# Minibinder variants against a bacterial glutaredoxin-like protein

Target, a bacterial glutaredoxin-like protein: MLKVYGSEMCPDCIECKCNLDRNNIEYDNIDITNSLKGLKEFLKLRDKDATFDDAKDNGYIGIPALVTDDGKLTLDWESFFTQQGIEVVHPGEAGAACGIDGKGC

Starting minibinder: NYLLFKKSKAYKLFIRRAEKIMKKPGKSKFELTFEIMEAAVRIFPDIDEEEANIVVKEQVKLLN

Every structure and binding verdict here is a prediction from modelling, not a measurement.

## Binder helix 3 and the loop after it

The first candidate was E38P+E49A. In the starting design, the initial reference, binder Glu38 in helix 3 lay against target Leu43 and formed a salt bridge with target Arg46, while Glu49 in the following loop touched target Leu36. The takeaway for E38P+E49A: predicted binding deteriorated sharply. No reliable bound arrangement emerged. Proline probably disrupted the helix, though its effect was not separated from that of E49A.

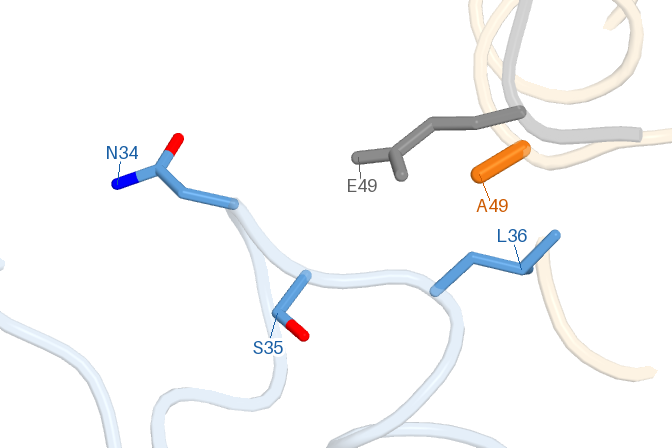
E49A near target Asn34, Ser35 and Leu36, with the variant overlaid on the earlier pose (old side chain gray, new one orange, target residues blue). Only one of the repeated predictions is pictured each time, with dashes for its possible hydrogen bonds; the description keeps to bonds found in a majority of the models.

F30L changed a helix 3 residue whose ring contacted target Ser7, Met9, Cys10, Thr33, Ile61, Ile63 and Cys105. In this variant, the modelled interaction was greatly strengthened, and it became the reference. Leu30 kept target Met9, Cys10, Ile61 and Cys105. Binder Lys29 and Thr33 now reached target Met9, and binder Thr33 also met the target's own Thr33. A smaller aliphatic side chain may have let the helix settle closer to these loops.

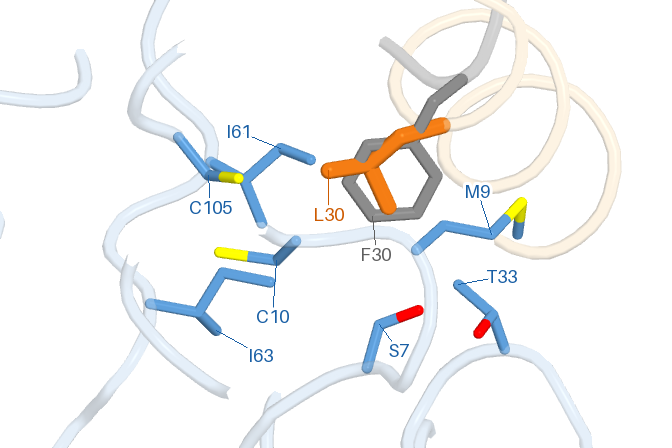
F30L among target Met9, Cys10, Ile61 and Cys105.

## Around binder Met37

L13K+M37R altered Leu13 in helix 2, which had no lasting target contact, and Met37 in helix 3, which rested on target Thr33, Leu36 and Leu39. Checked in silico, it looked like a downgrade. Lys13 stayed off the target. Arg37 hydrogen-bonded to the backbone of target Ile32, Thr33 and Ser35 but lost Leu36. Those bonds may not have repaid the cost of placing a charge beside leucines, although L13K could also have unsettled the fold.

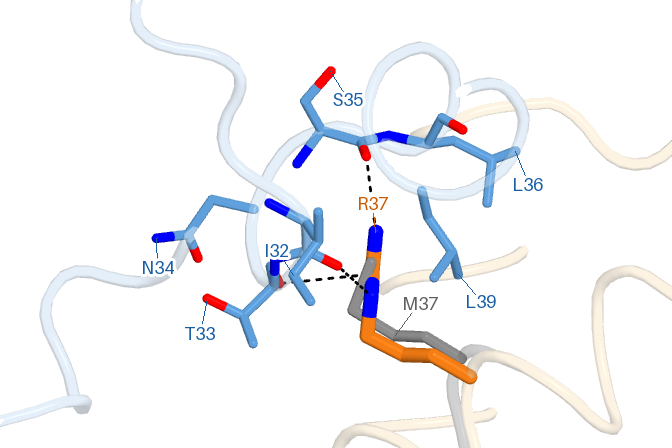
M37R beside target Ile32, Thr33, Ser35, Leu36 and Leu39.

M37S+R42K shortened the same methionine and replaced binder Arg42, the salt-bridge partner of target Asp47. The pair greatly weakened predicted binding. Lys42 preserved the bridge, but Ser37 only grazed target Leu36 and Leu39, and binder Val56 lost Leu36. Reduced hydrophobic cover at position 37 seemed the likelier cause.

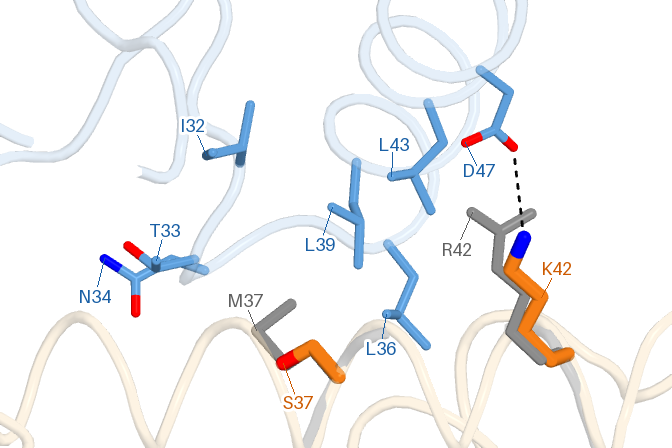
M37S+R42K with target Leu36, Leu39 and Asp47.

M37L+E38I changed Met37 along with Glu38, which in this reference leaned on target Leu43. The takeaway was that computed binding fell steeply. Ile38 still met Leu43, but Leu37 retained only target Thr33, and binder Val41 slipped off Leu43. Branched leucine perhaps lacked methionine's reach toward target Leu36 and Leu39.

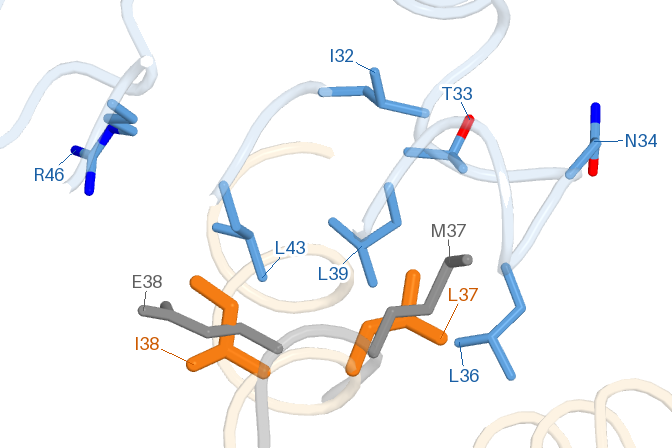
M37L+E38I with target Thr33, Leu36, Leu39 and Leu43.

M37I+E38L put the same two side chains in the opposite order, again facing target Thr33, Leu36, Leu39 and Leu43. In this variant, the predicted interaction was much weakened. Both positions kept their partners, although binder Phe34 lost target Leu43 and binder Val56 lost target Leu36. These modest shifts did not fully explain so large a drop.

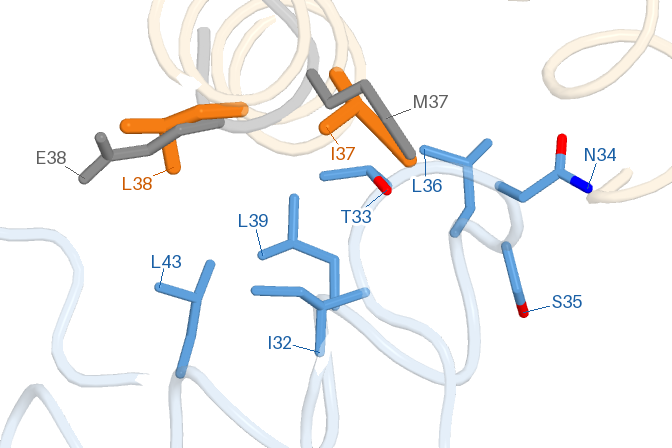
M37I+E38L facing target Thr33, Leu36, Leu39 and Leu43.

## Along the face of binder helix 3

T33K+F34D replaced binder Thr33, which touched target Met9 and Thr33, and binder Phe34, which sat among target Ile32, Leu39, Phe42, Leu43, Arg46 and Ile61. In silico, this looked like a major downgrade. The binder could not be placed with confidence. Aspartate was probably a poor match for that largely hydrophobic site, though the lysine may have contributed.

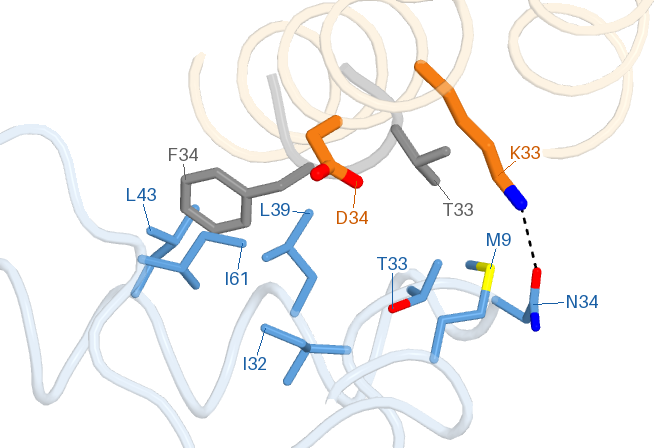
T33K+F34D with target Met9, Ile32, Leu39, Leu43 and Ile61.

K29L+R42E changed both ends of helix 3, where Lys29 lay on target Met9 and Arg42 paired with target Asp47. The mutations weakened predicted binding. Leu29 kept Met9 and binder Met37 added target Ile32 and Ser35, but Glu42 had no stable partner. Trading a salt bridge for like charges was the most plausible cause.

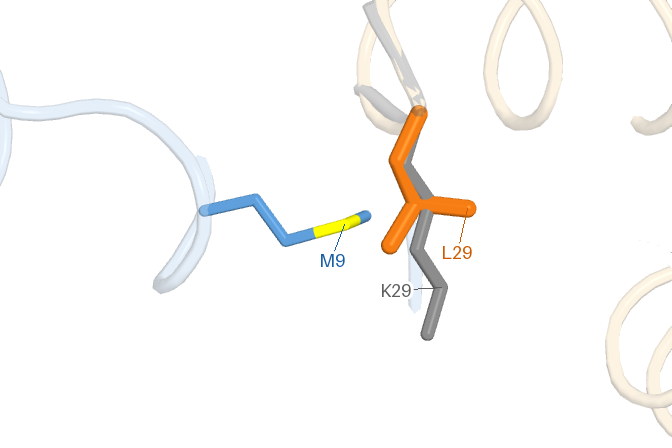
K29L beside target Met9.

T33L put a larger, nonpolar residue where binder Thr33 met target Met9 and Thr33. In this variant, the modelled interaction was roughly preserved, and F30L remained the reference. Leu33 kept both partners. Binder Lys27 and Glu49 gained hydrogen bonds to the backbone of target Gly59 and Leu36, respectively, while binder Met37 and Val56 lost Leu36. Such gains and losses may have cancelled.

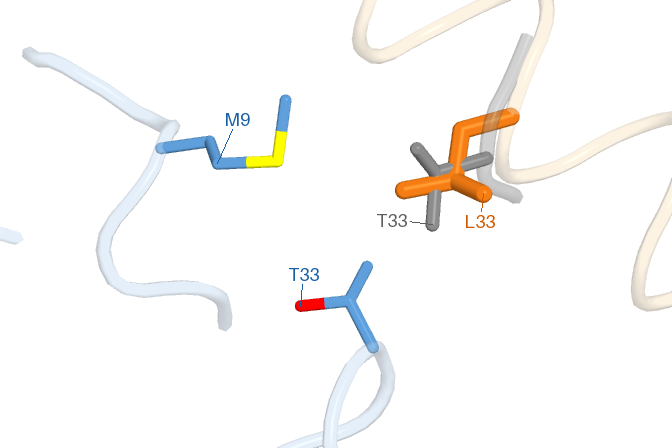
T33L against target Met9 and Thr33.

## Binder helix 4 and the loop before it

P45Y+V55A changed loop residue Pro45, which brushed target Lys40, and Val55 in helix 4, which had no persistent target contact. The takeaway for this pair: predicted binding improved, and both mutations joined F30L in the reference. Tyr45 still only brushed Lys40, Ala55 stayed off the target, and binder Met37 gained target Ser35. The contacts offered little explanation, so an indirect effect on the binder's shape was possible.

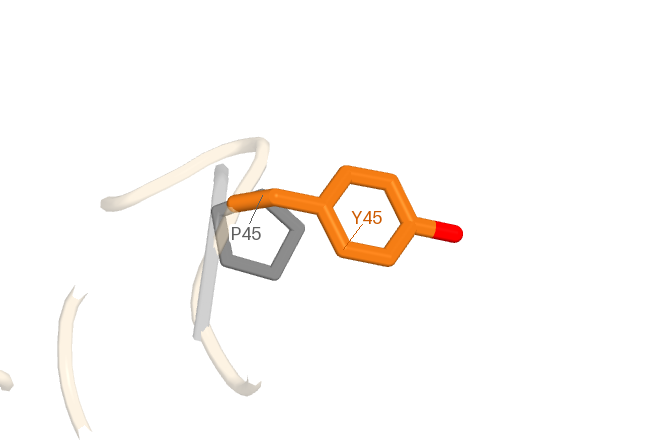
P45Y, with no target residue near enough to be drawn.

N53E+V56A altered two helix 4 residues at target Leu36, which Asn53 skimmed and Val56 pressed against. Checked in silico, it looked like a wash and was not kept. Glu53 contacted Leu36 and hydrogen-bonded to its backbone, while Ala56 let go. Binder Lys57 also bonded to the backbone of target Asn34. The new interactions may simply have replaced the lost packing.

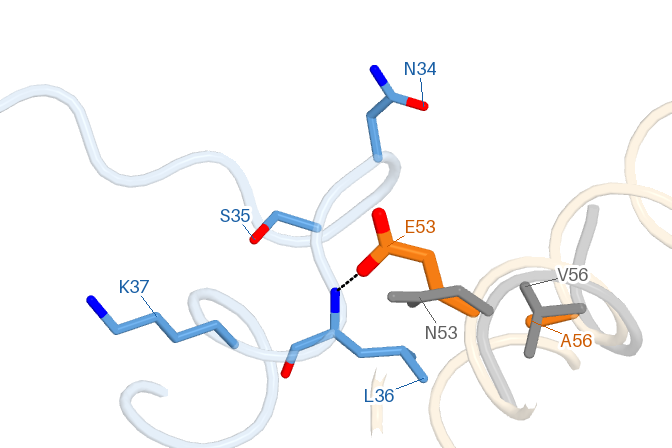
N53E+V56A near target Asn34, Ser35, Leu36 and Lys37.

## Facing target Cys10 and Leu36

L30M+E49G changed binder Leu30, then touching target Met9, Cys10 and Ile61, and loop residue Glu49, in marginal contact with target Lys37. The pair strengthened predicted binding and was carried into the reference. Met30 added target Ser7 and Cys105. Gly49 made no lasting contact, but nearby binder Ile47 came onto target Leu36 and Lys40. Either methionine's reach or a more flexible loop could have been responsible.

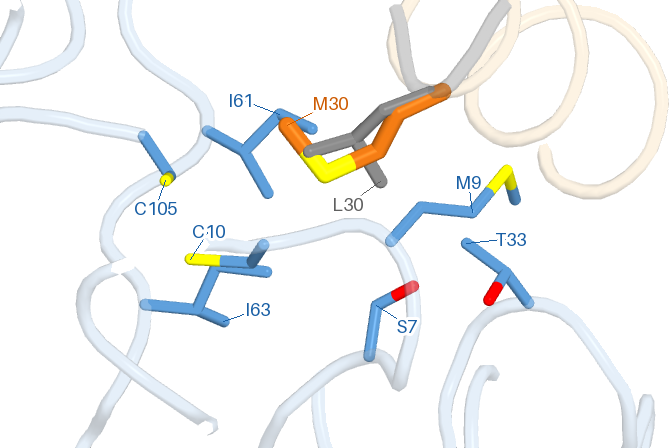
L30M among target Ser7, Met9, Cys10, Ile61 and Cys105.

M30N+M37S put small polar residues in place of Met30, in the site around target Cys10, and Met37, now lying along target Thr33, Asn34, Ser35 and Leu36. The takeaway was a large deterioration in computed binding. Asn30 held only target Met9, and Ser37 scarcely reached target Leu36 and Leu39. Both side chains were probably too short and polar for their sites.

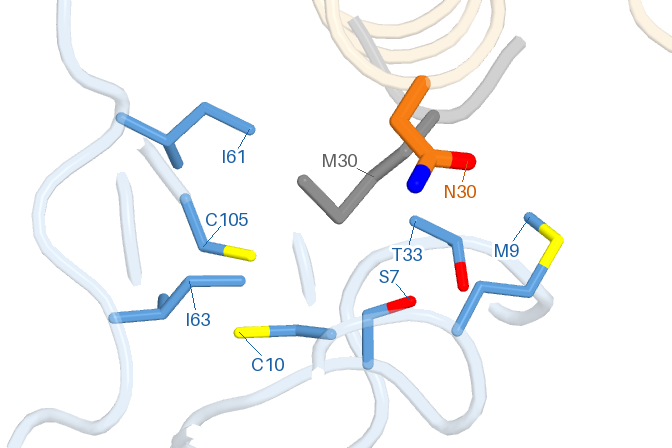
M30N with target Met9, Cys10, Ile61 and Cys105.

M37R+I47E introduced charges at Met37, on that same target stretch, and at Ile47, which covered target Leu36 and Lys40. In this variant, the predicted interaction was severely weakened. Arg37 bonded to the backbone of target Thr33 but lost Ser35 and Leu36, and Glu47 only grazed Lys40. A new salt bridge from binder Asp48 to target Lys40 apparently could not offset the lost packing around Leu36.

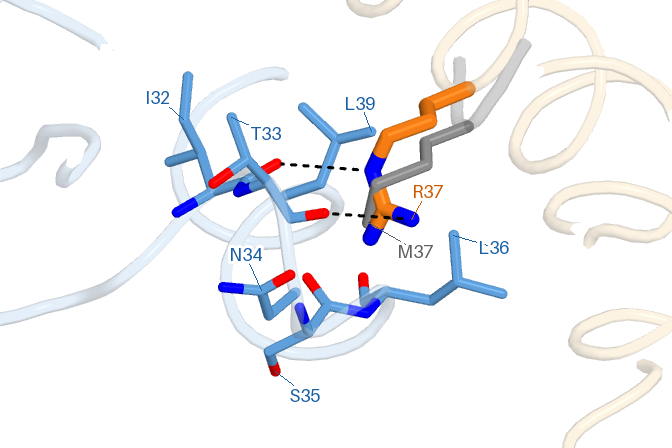
M37R beside target Thr33, Asn34, Ser35 and Leu36.

M30L restored leucine where Met30 contacted target Ser7, Met9, Cys10, Ile61 and Cys105. In silico, it looked about even, so the reference kept methionine. Leu30 gave up Ser7 and Cys105 at little apparent cost, suggesting that the earlier gain from L30M+E49G owed more to the glycine.

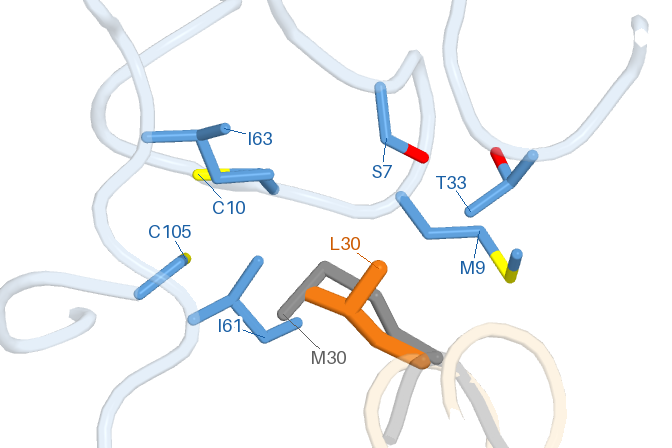
M30L among target Ser7, Met9, Cys10, Ile61 and Cys105.

## Along the target helix from Leu36

D48A+A52E changed binder Asp48 in the loop and Ala52 in helix 4, which lightly touched target Lys37 and Leu36, respectively. The pair greatly weakened modelled binding. Neither new residue held a contact. Binder Ile47 gained target Leu43 and Lys44, while binder Met37 left target Asn34, Ser35 and Leu36 for Leu39. This suggested that the binder had shifted along the helix, through either mutation or both.

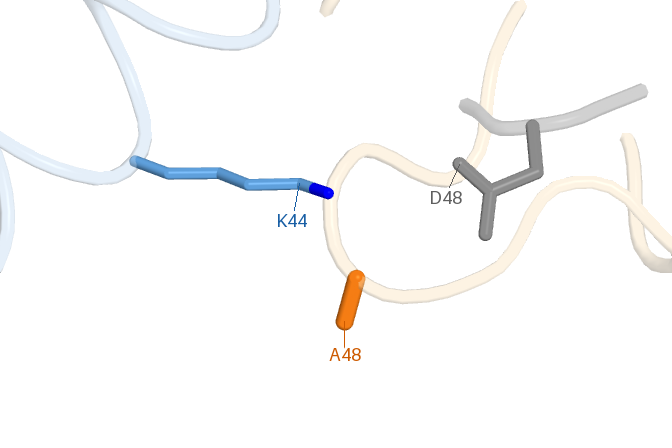
D48A near target Lys44, with the old binder overlaid on the new pose.

V41I+A52R enlarged Val41 in helix 3, seated on target Leu39, Lys40 and Leu43, and Ala52 at the edge of target Leu36. The takeaway here: predicted binding deteriorated. Ile41 kept its partners and both new residues reached Leu36, but binder Ile47 lost target Leu36 and Lys40. The extra bulk may have crowded out the loop.

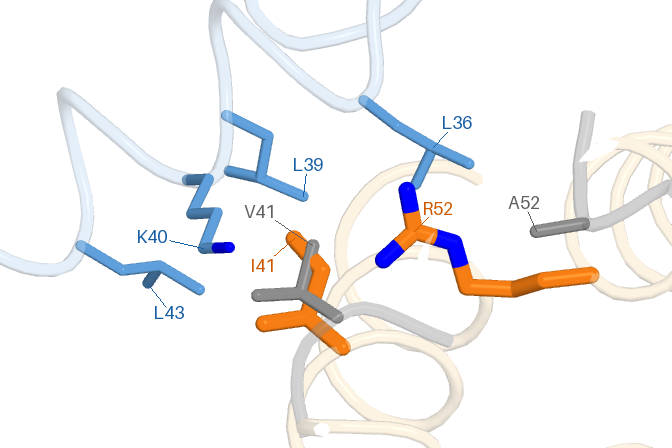
V41I+A52R with target Leu36, Leu39, Lys40 and Leu43.

M37R+E38L replaced Met37, spanning target Thr33 to Leu36, and Glu38, resting on target Leu43. In this variant, the computed interaction was far weaker. No dependable complex was obtained, so contacts could not explain the loss, though it matched the other candidates mutated at either position.

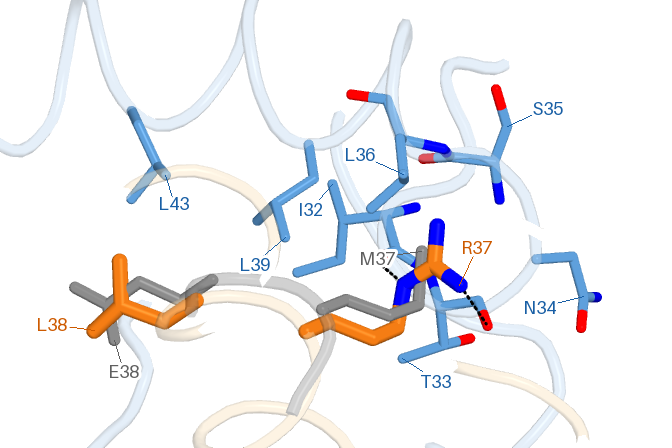
M37R+E38L with target Thr33, Leu36, Leu39 and Leu43.

## The whole interface

The best design was the reference set by L30M+E49G, which differed from the start by F30M+P45Y+E49G+V55A. It was predicted to bind far better than the start, with a confidently modelled interface.

Final sequence: NYLLFKKSKAYKLFIRRAEKIMKKPGKSKMELTFEIMEAAVRIFYDIDGEEANIAVKEQVKLLN

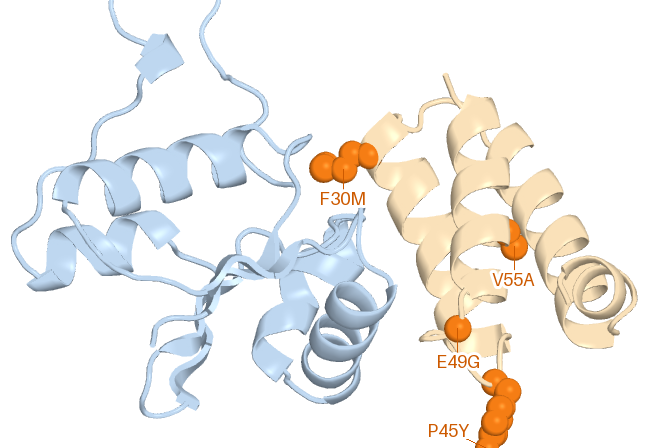
The final complex, with the target pale blue, the binder pale orange and side chains that differ from the start as orange spheres.

The predictions favored a mostly hydrophobic face on binder helix 3. At position 30, leucine or methionine suited the site formed by target Met9, Cys10 and Ile61 better than phenylalanine. Binder Phe34 covered the patch around target Leu39 and Phe42, flexible Met37 followed target Thr33 to Leu36, and compact Val41 sat on the target helix. Binder position 33 accepted threonine or leucine.

At the edges, the predictions favored keeping binder Glu38, a positive residue at position 42 opposite target Asp47, and nonpolar Ile47 and Val56 on target Leu36, although Glu53 with Ala56 did about as well. They also favored Gly49 in the loop, and Tyr45 together with Ala55.

They disfavored proline within helix 3, small polar or charged residues at binder positions 30, 34, 37 and 47, branched replacements at 37 and 38, an acid at 42, and added bulk at 41 and 52. These cautions all came from paired mutations, so each position's share remained an inference.